Researcher: An exposed leucine on one helix of the target has three of the binder's side chains gathered around it. The target is a HEPN domain-containing protein from a Candidatus Woesearchaeota archaeon, possibly a single domain of it, and the binder is a nanobody.

Target: MKEEVRRWMKQAQEDYETAKFNFDGKKYKSAAFWCQQSAEKAFKALLIKKTNEFPRIHDLTKLAKLNGSPLRILELCAKVNPAYTASRYPDSPKKYTKKECGQIIKYCEEVLKWVKKKLNS

Starting nanobody: QVKLEESGGGLVQAGGSLRLSCAASGSTLSGYSVGWFRQAPGKEREFVADIKWSDGRIYYADSVKGRFTIYRDNYKNTVYLQMNSLKPEDTAVYYCNALSDSSGRFYWGQGTQVTVSS

Backbone model:
Amino acid sequence: MKEEVRRWMKQAQEDYETAKFNFDGKKYKSAAFWCQQSAEKAFKALLIKKTNEFPRIHDLTKLAKLNGSPLRILELCAKVNPAYTASRYPDSPKKYTKKECGQIIKYCEEVLKWVKKKLNS
Amino acid sequence: QVKLEESGGGLVQAGGSLRLSCAASGSTLSGYSVGWFRQAPGKEREFVADIKWSDGRIYYADSVKGRFTIYRDNYKNTVYLQMNSLKPEDTAVYYCNALSDSSGRFYWGQGTQVTVSS
Repeated sequence: MKEEVRRWMKQAQEDYETAKFNFDGKKYKSAAFWCQQSAEKAFKALLIKKTNEFPRIHDLTKLAKLNGSPLRILELCAKVNPAYTASRYPDSPKKYTKKECGQIIKYCEEVLKWVKKKLNS
Repeated sequence: QVKLEESGGGLVQAGGSLRLSCAASGSTLSGYSVGWFRQAPGKEREFVADIKWSDGRIYYADSVKGRFTIYRDNYKNTVYLQMNSLKPEDTAVYYCNALSDSSGRFYWGQGTQVTVSS
């Protein structure tokens, strides 16, 4: 496995741990943001392995499509995707409840498992 | 609420061509990515191609790149999939899809069968 791919995947895992830390601290919008960042970095790691480069975009559904993700994974990405915009703009009306954010963390975990399997195949 | 209606499926010989159409109604397509997924028997539904309506960006699955062309008619709210150099592995039900960028909700057509004989 390329060192660059390993570094990106390591950062993806660290962002996931940051999401869980924020969730435990009841910072649900931030936890959702870090889930989005985690999944984004994981898909970019997979693109680097596949094509030695990646697009500079944050749209998880596009990144998932470029990686040939199955529909289940694309559906999870579509649920996590809005967290990028919602967290970056303080005037965003989106609030995340504990229940919603807990689901986003589970979706992110499932996406990371899928990417890890693809990286090792 | 967007409604999608596919047409243009059928039986075609390997190496042949077919064009699918998807007419959208009930909503503007601004804020959507509109395109195609397919599902072969016993397999998961997979992405084929789409267009982001706001800026016209197009994406293809690797398996169809160079053989399939997606394009749109903004006036008719219609998306087309030109399928060339068809292979038996392209046999599937093809579903038109609209994905809302803001909500993450998927809207699906009923599907149209494409069968490629060897």

How do they meet?

Modeller: The structures and binding effects are all computed, with nothing measured. Numbering runs sequentially along each chain, without an antibody scheme. That leucine is Leu71, cradled by the nanobody's framework residues Phe37, Arg45 and Trp108. Nearby, the binder's Phe47 and Asp50 meet target Lys65, and CDR3 lies against the mostly helical site.

Researcher: What does S102H do? Ser102 in CDR3 grazes target Pro82.

Modeller: It is predicted to leave binding about the same. Histidine makes equally faint contact, so we keep the starting design.

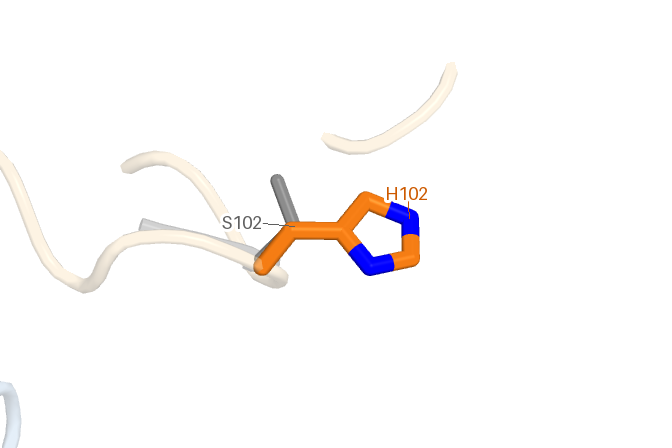
S102H, with the old side chain gray and the new one orange; target residues, blue in these close-ups, are too distant to appear here. Here and below, any dashes link polar atoms that lie close in one sampled model; some don't hold up in repeat predictions, and the text doesn't count them.

Researcher: And G104F? This CDR3 glycine just reaches target Ala78.

Modeller: That mutation is predicted to diminish binding, and is dropped. The ring rests against target Ala78, Asn81 and Pro82, so added contact is not enough. The loop may need glycine's flexibility or small size.

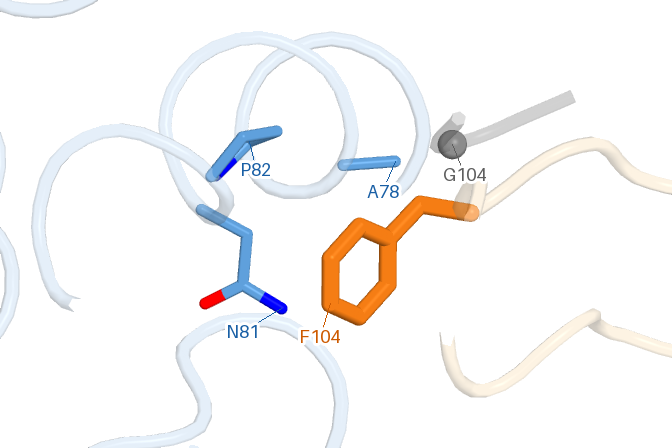
G104F beside target Ala78, Asn81 and Pro82.

Researcher: What about K52S, D101Q and S103E together? Lys52 in CDR2 brushes target Asp59 and Lys62, while the two CDR3 residues have no steady contact.

Modeller: This variant is predicted to bind more tightly and becomes the best design so far. Ser52 lightly touches target Lys62, Gln101 reaches Asp59, Lys62 and Pro82, and Glu103 skims Lys79. Removing a positive charge near Lys62 may help, but the three effects can't be separated.

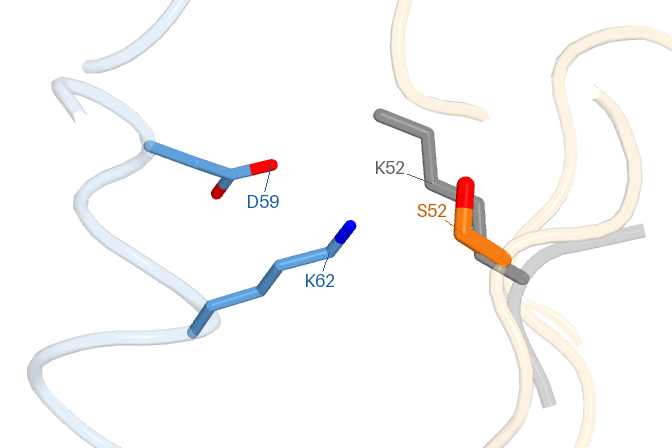
K52S beside target Asp59 and Lys62.

Researcher: On that background, L99F? Leu99 in CDR3 sits against target Thr61.

Modeller: Predicted binding hardly moves, so leucine stays. The ring adds contact with target Ala78, and binder Ser52 and Gln101 gain hydrogen bonds, without a net benefit.

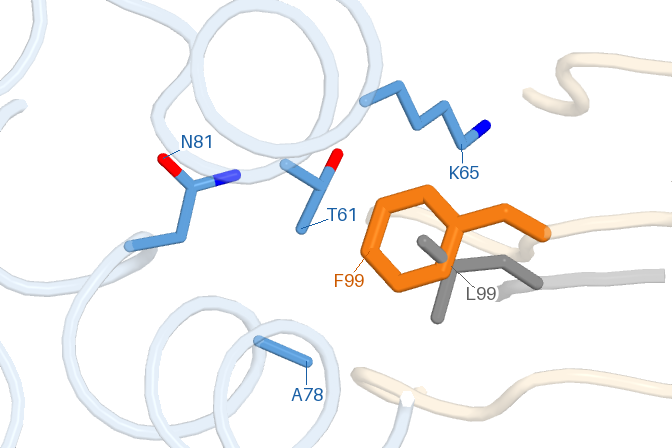
L99F with target Thr61, Lys65, Ala78 and Asn81.

Researcher: T28S changes a CDR1 threonine that has no lasting target contact. Does it matter?

Modeller: No real change in binding is predicted. Serine also stays clear of the target, and isn't adopted.

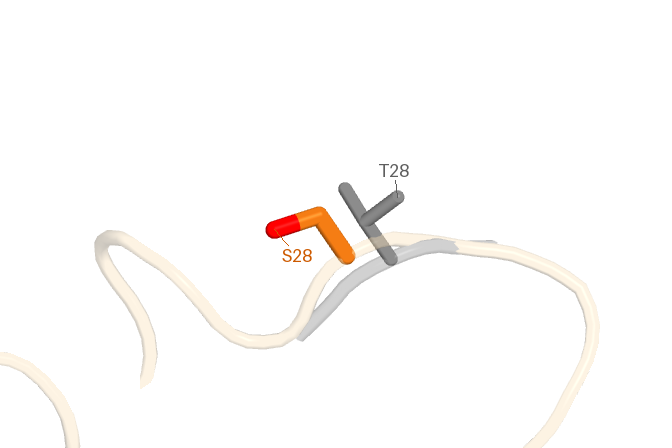
T28S, with no target residue near enough to draw.

Researcher: How do L99E, G104P and F106H fare together in CDR3? Leu99 meets target Thr61, Gly104 grazes Ala78 and Lys79, and Phe106 lies across Leu74, Glu75 and Ala78.

Modeller: They are predicted to diminish binding sharply, and are discarded. No reliable bound arrangement emerges. Two hydrophobic side chains turn polar while proline constrains the backbone, and any of these could be responsible.

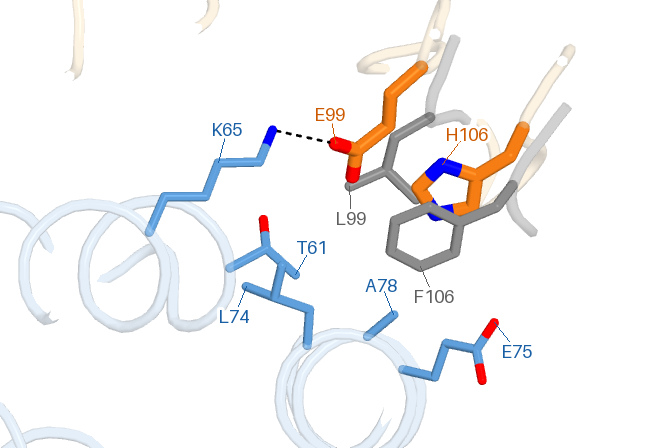
L99E and F106H with target Thr61, Lys65, Leu74, Glu75 and Ala78.

Researcher: And S33A? Ser33 in CDR1 lightly touches target Lys65.

Modeller: Binding is predicted to stay level, so serine remains. Alanine keeps the faint contact, suggesting that the hydroxyl contributes little.

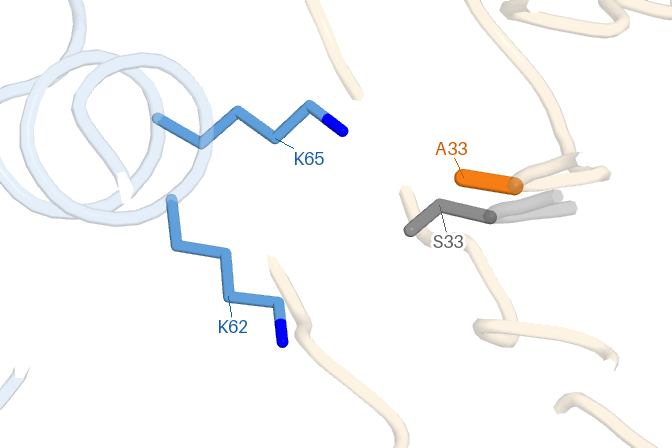
S33A near target Lys62 and Lys65.

Researcher: What happens with S33I, D50L and R57K? Ser33 skims target Lys65, Asp50 in CDR2 forms a salt bridge with it, and Arg57, also in CDR2, brushes target Ile57 and Lys62.

Modeller: The variant is predicted to bind far more weakly, and is set aside. Its placement is uncertain. Leucine cannot form the salt bridge, a plausible cause, though the other mutations may contribute.

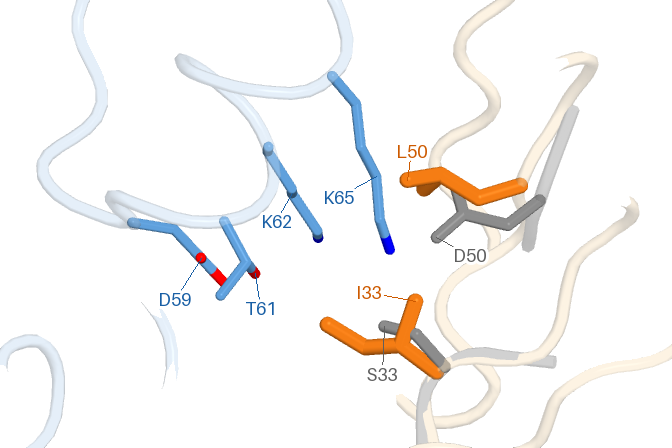
D50L and S33I laid onto the earlier design's pose, with target Asp59, Thr61, Lys62 and Lys65.

Researcher: Back at Leu99, against target Thr61, what about L99S?

Modeller: Predicted binding is essentially unchanged, and leucine stays. Serine only grazes target Thr61 and Lys65, and binder Phe106 loses Ala78, but binder Ser33 and Ser52 gain hydrogen bonds to Lys62. Position 99 apparently accepts both larger and smaller residues.

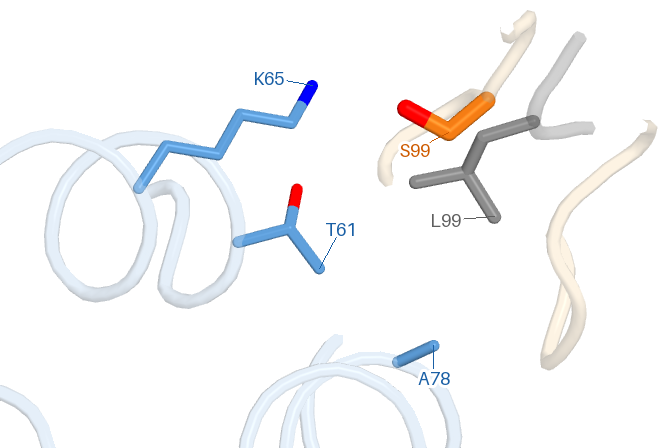
L99S with target Thr61, Lys65 and Ala78.

Researcher: And F106N alone? Phe106 covers target Leu74, Glu75 and Ala78.

Modeller: This single mutation is predicted to diminish binding greatly, so it isn't kept. The nanobody no longer finds a dependable position. A small polar amide probably can't replace a ring that buries this largely nonpolar stretch of helix.

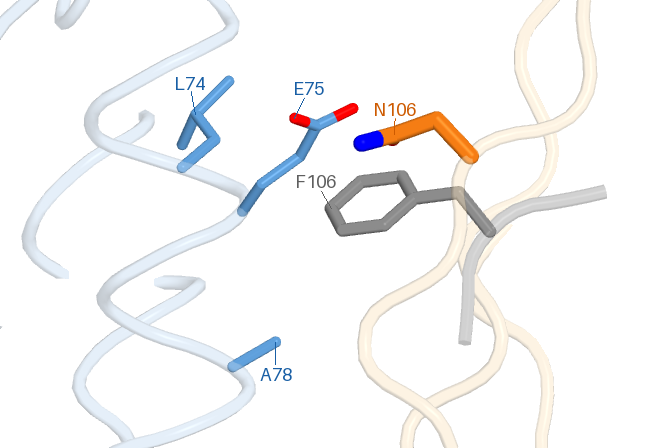
F106N facing target Leu74, Glu75 and Ala78.

Researcher: What does Q101R do? Gln101 lightly touches target Asp59, Lys62 and Pro82.

Modeller: It is predicted to bind about as well, so glutamine remains. Arginine makes a salt bridge with target Asp59, perhaps offset by the cost of shedding water or by nearby Lys62.

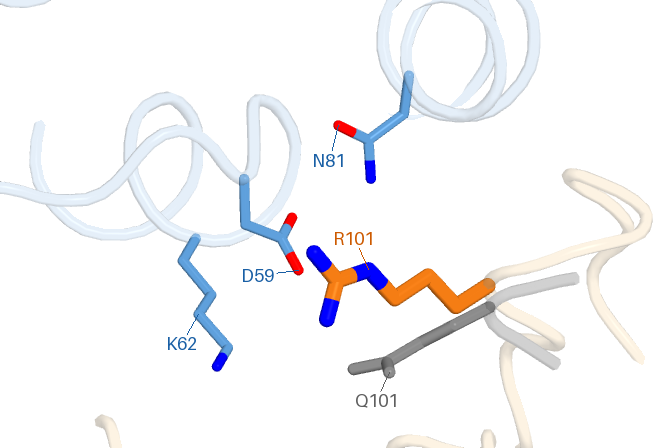
Q101R with target Asp59, Lys62 and Asn81.

Researcher: How about S52D, Y59R and G104K? Ser52 grazes target Lys62, Tyr59 in CDR2 rests on Lys62 and Leu66, and Gly104 skims Ala78 and Lys79.

Modeller: Together they are predicted to bind much more weakly, and none is retained. No trustworthy complex forms. Losing the tyrosine ring and putting positive charges near target lysines could both hurt, but neither is isolated.

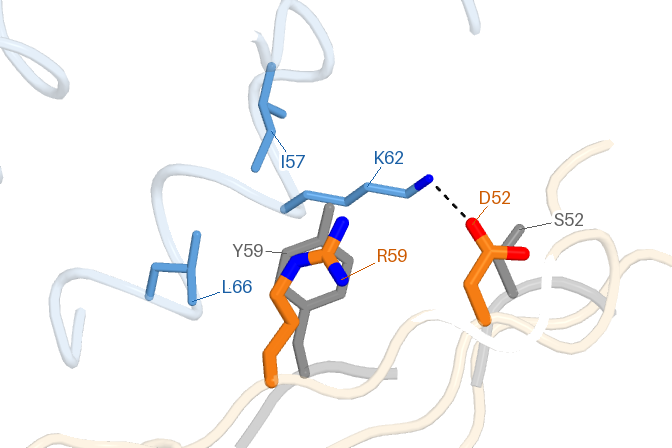
Y59R and S52D with target Ile57, Lys62 and Leu66.

Researcher: And S33D, at the serine that brushes target Lys65?

Modeller: It is predicted to boost binding, giving a new best design so far. Asp33 forms a salt bridge with target Lys62, and binder Gln101 gains a hydrogen bond to Asn81. Since alanine made no difference here, the charge probably matters, apparently outweighing repulsion from nearby target Asp59.

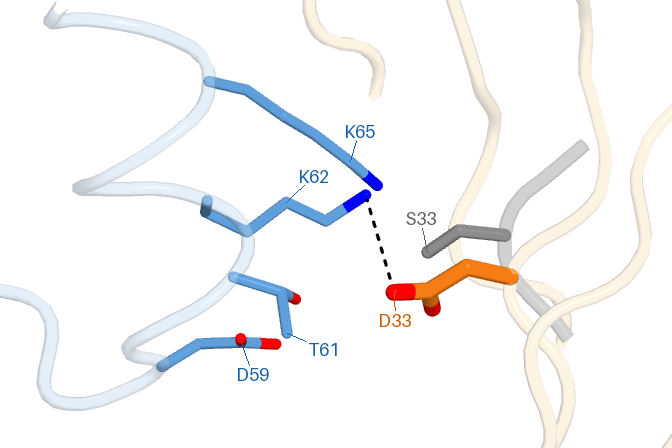
S33D among target Asp59, Thr61, Lys62 and Lys65.

Researcher: With Asp33 in place, S102L? Ser102 still just reaches target Pro82.

Modeller: The prediction is for similar binding, so serine stays. Leucine makes no steady contact, which fits a position at the fringe of the interface.

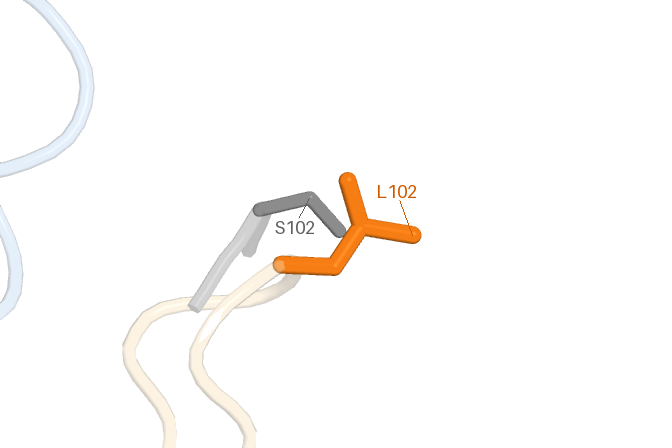
S102L, with no target residue within drawing range.

Researcher: Ser52 now hydrogen-bonds to target Lys62. What follows from S52V?

Modeller: Little change in predicted binding, and serine is retained. Valine gives up that bond and binder Tyr59 loses target Ile57, while the backbone of binder Glu103 gains a hydrogen bond to Lys79. The serine's bond seems dispensable.

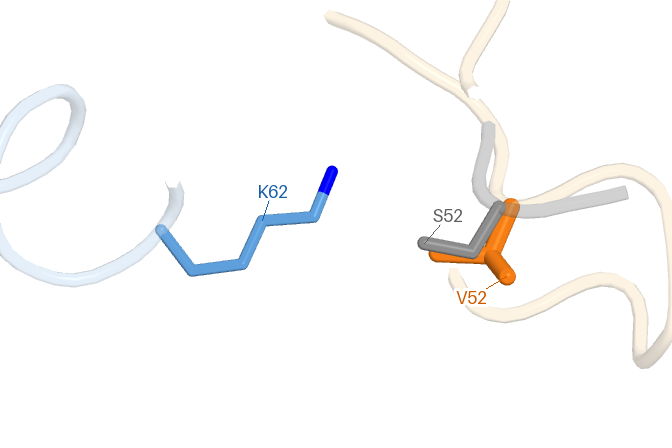
S52V beside target Lys62.

Researcher: What of L99I, G104L and F106Y? The old residues meet target Thr61, then Ala78 and Lys79, and the Leu74, Glu75 and Ala78 patch, respectively.

Modeller: This combination is predicted to diminish binding severely and is dropped. It yields no convincing pose. Two mutations look conservative, and phenylalanine at 104 was already unfavorable, so replacing the glycine is a suspect. The added hydroxyl or altered branching could also matter.

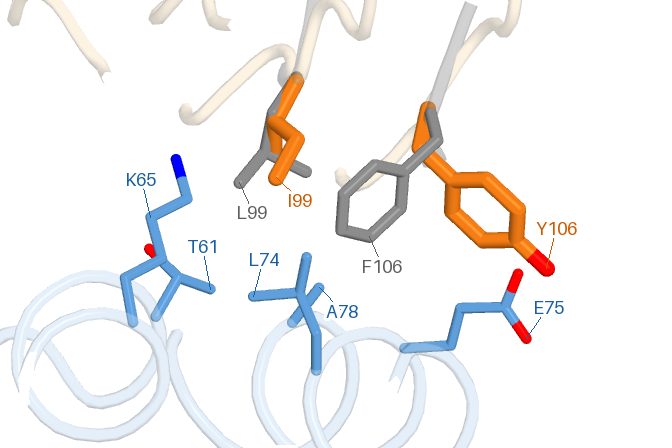
F106Y and L99I with target Thr61, Lys65, Leu74, Glu75 and Ala78.

Researcher: And W53A? Trp53 in CDR2 makes no steady contact with the target.

Modeller: The variant is predicted to bind more tightly, and takes over as the best design so far. Alanine has no steady contact either, so contacts don't explain the gain. An indirect effect on loop shape is possible.

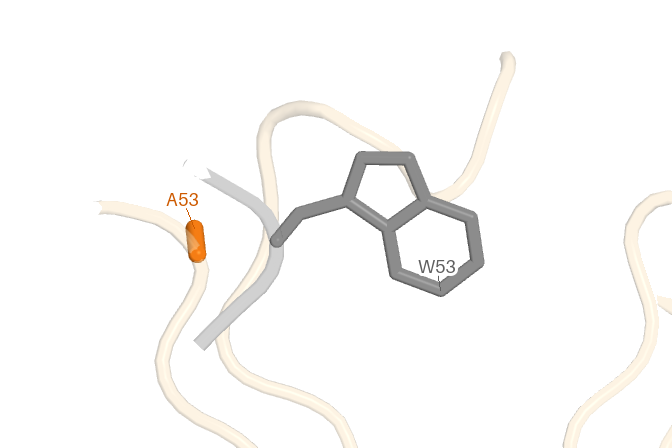
W53A, with no target residue close enough to show.

Researcher: Does G31K change anything? Gly31 in CDR1 also lacks a lasting contact.

Modeller: Binding is predicted to hold steady. Lysine doesn't engage the target, and glycine stays.

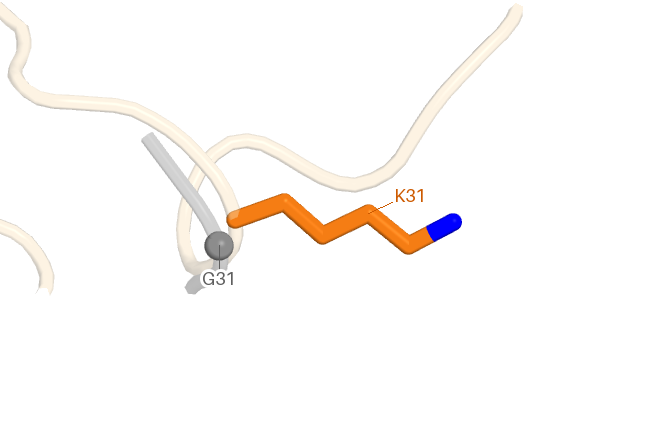
G31K, with no target residue near enough to appear.

Researcher: Which design comes out best overall?

Modeller: The one carrying S33D, K52S, W53A, D101Q and S103E. It is predicted to bind far more tightly than the start, with a confidently modelled interface.

Final nanobody: QVKLEESGGGLVQAGGSLRLSCAASGSTLSGYDVGWFRQAPGKEREFVADISASDGRIYYADSVKGRFTIYRDNYKNTVYLQMNSLKPEDTAVYYCNALSQSEGRFYWGQGTQVTVSS

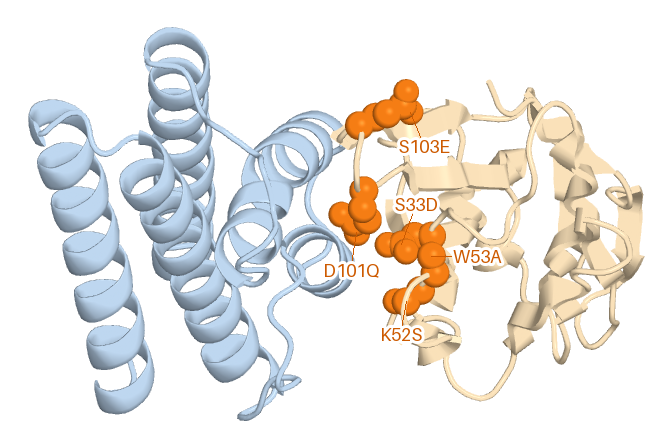
The final complex, with the target pale blue, the binder pale orange and side chains that differ from the start as orange spheres.

Researcher: So what does this target want from a binder?

Modeller: The predictions favor hydrophobic cover on one side of the site and negative charge on the other. Binder Phe106 covers target Leu74, Glu75 and Ala78, and has the clearest single-mutation support. Phe37, Arg45 and Trp108 surround target Leu71, and Phe47 rests on Lys65, though these four are never varied.

The target's Lys62 and Lys65 suit acidic partners: binder Asp33 pairs with Lys62, and Asp50 with both. Binder Tyr59 lays its ring against target Ile57, Lys62 and Leu66, while polar Gln101 hydrogen-bonds to Asp59, Thr61 and Asn81. The predictions also favor glycine at binder position 104, whose backbone bonds to target Lys79, and alanine over tryptophan at 53. Binder positions 28, 31, 99 and 102 tolerate the single mutations tried.

They argue against a small polar residue at 106 and bulk at 104. Removing Asp50 or Tyr59 also looks risky, although that evidence comes only from combined mutations.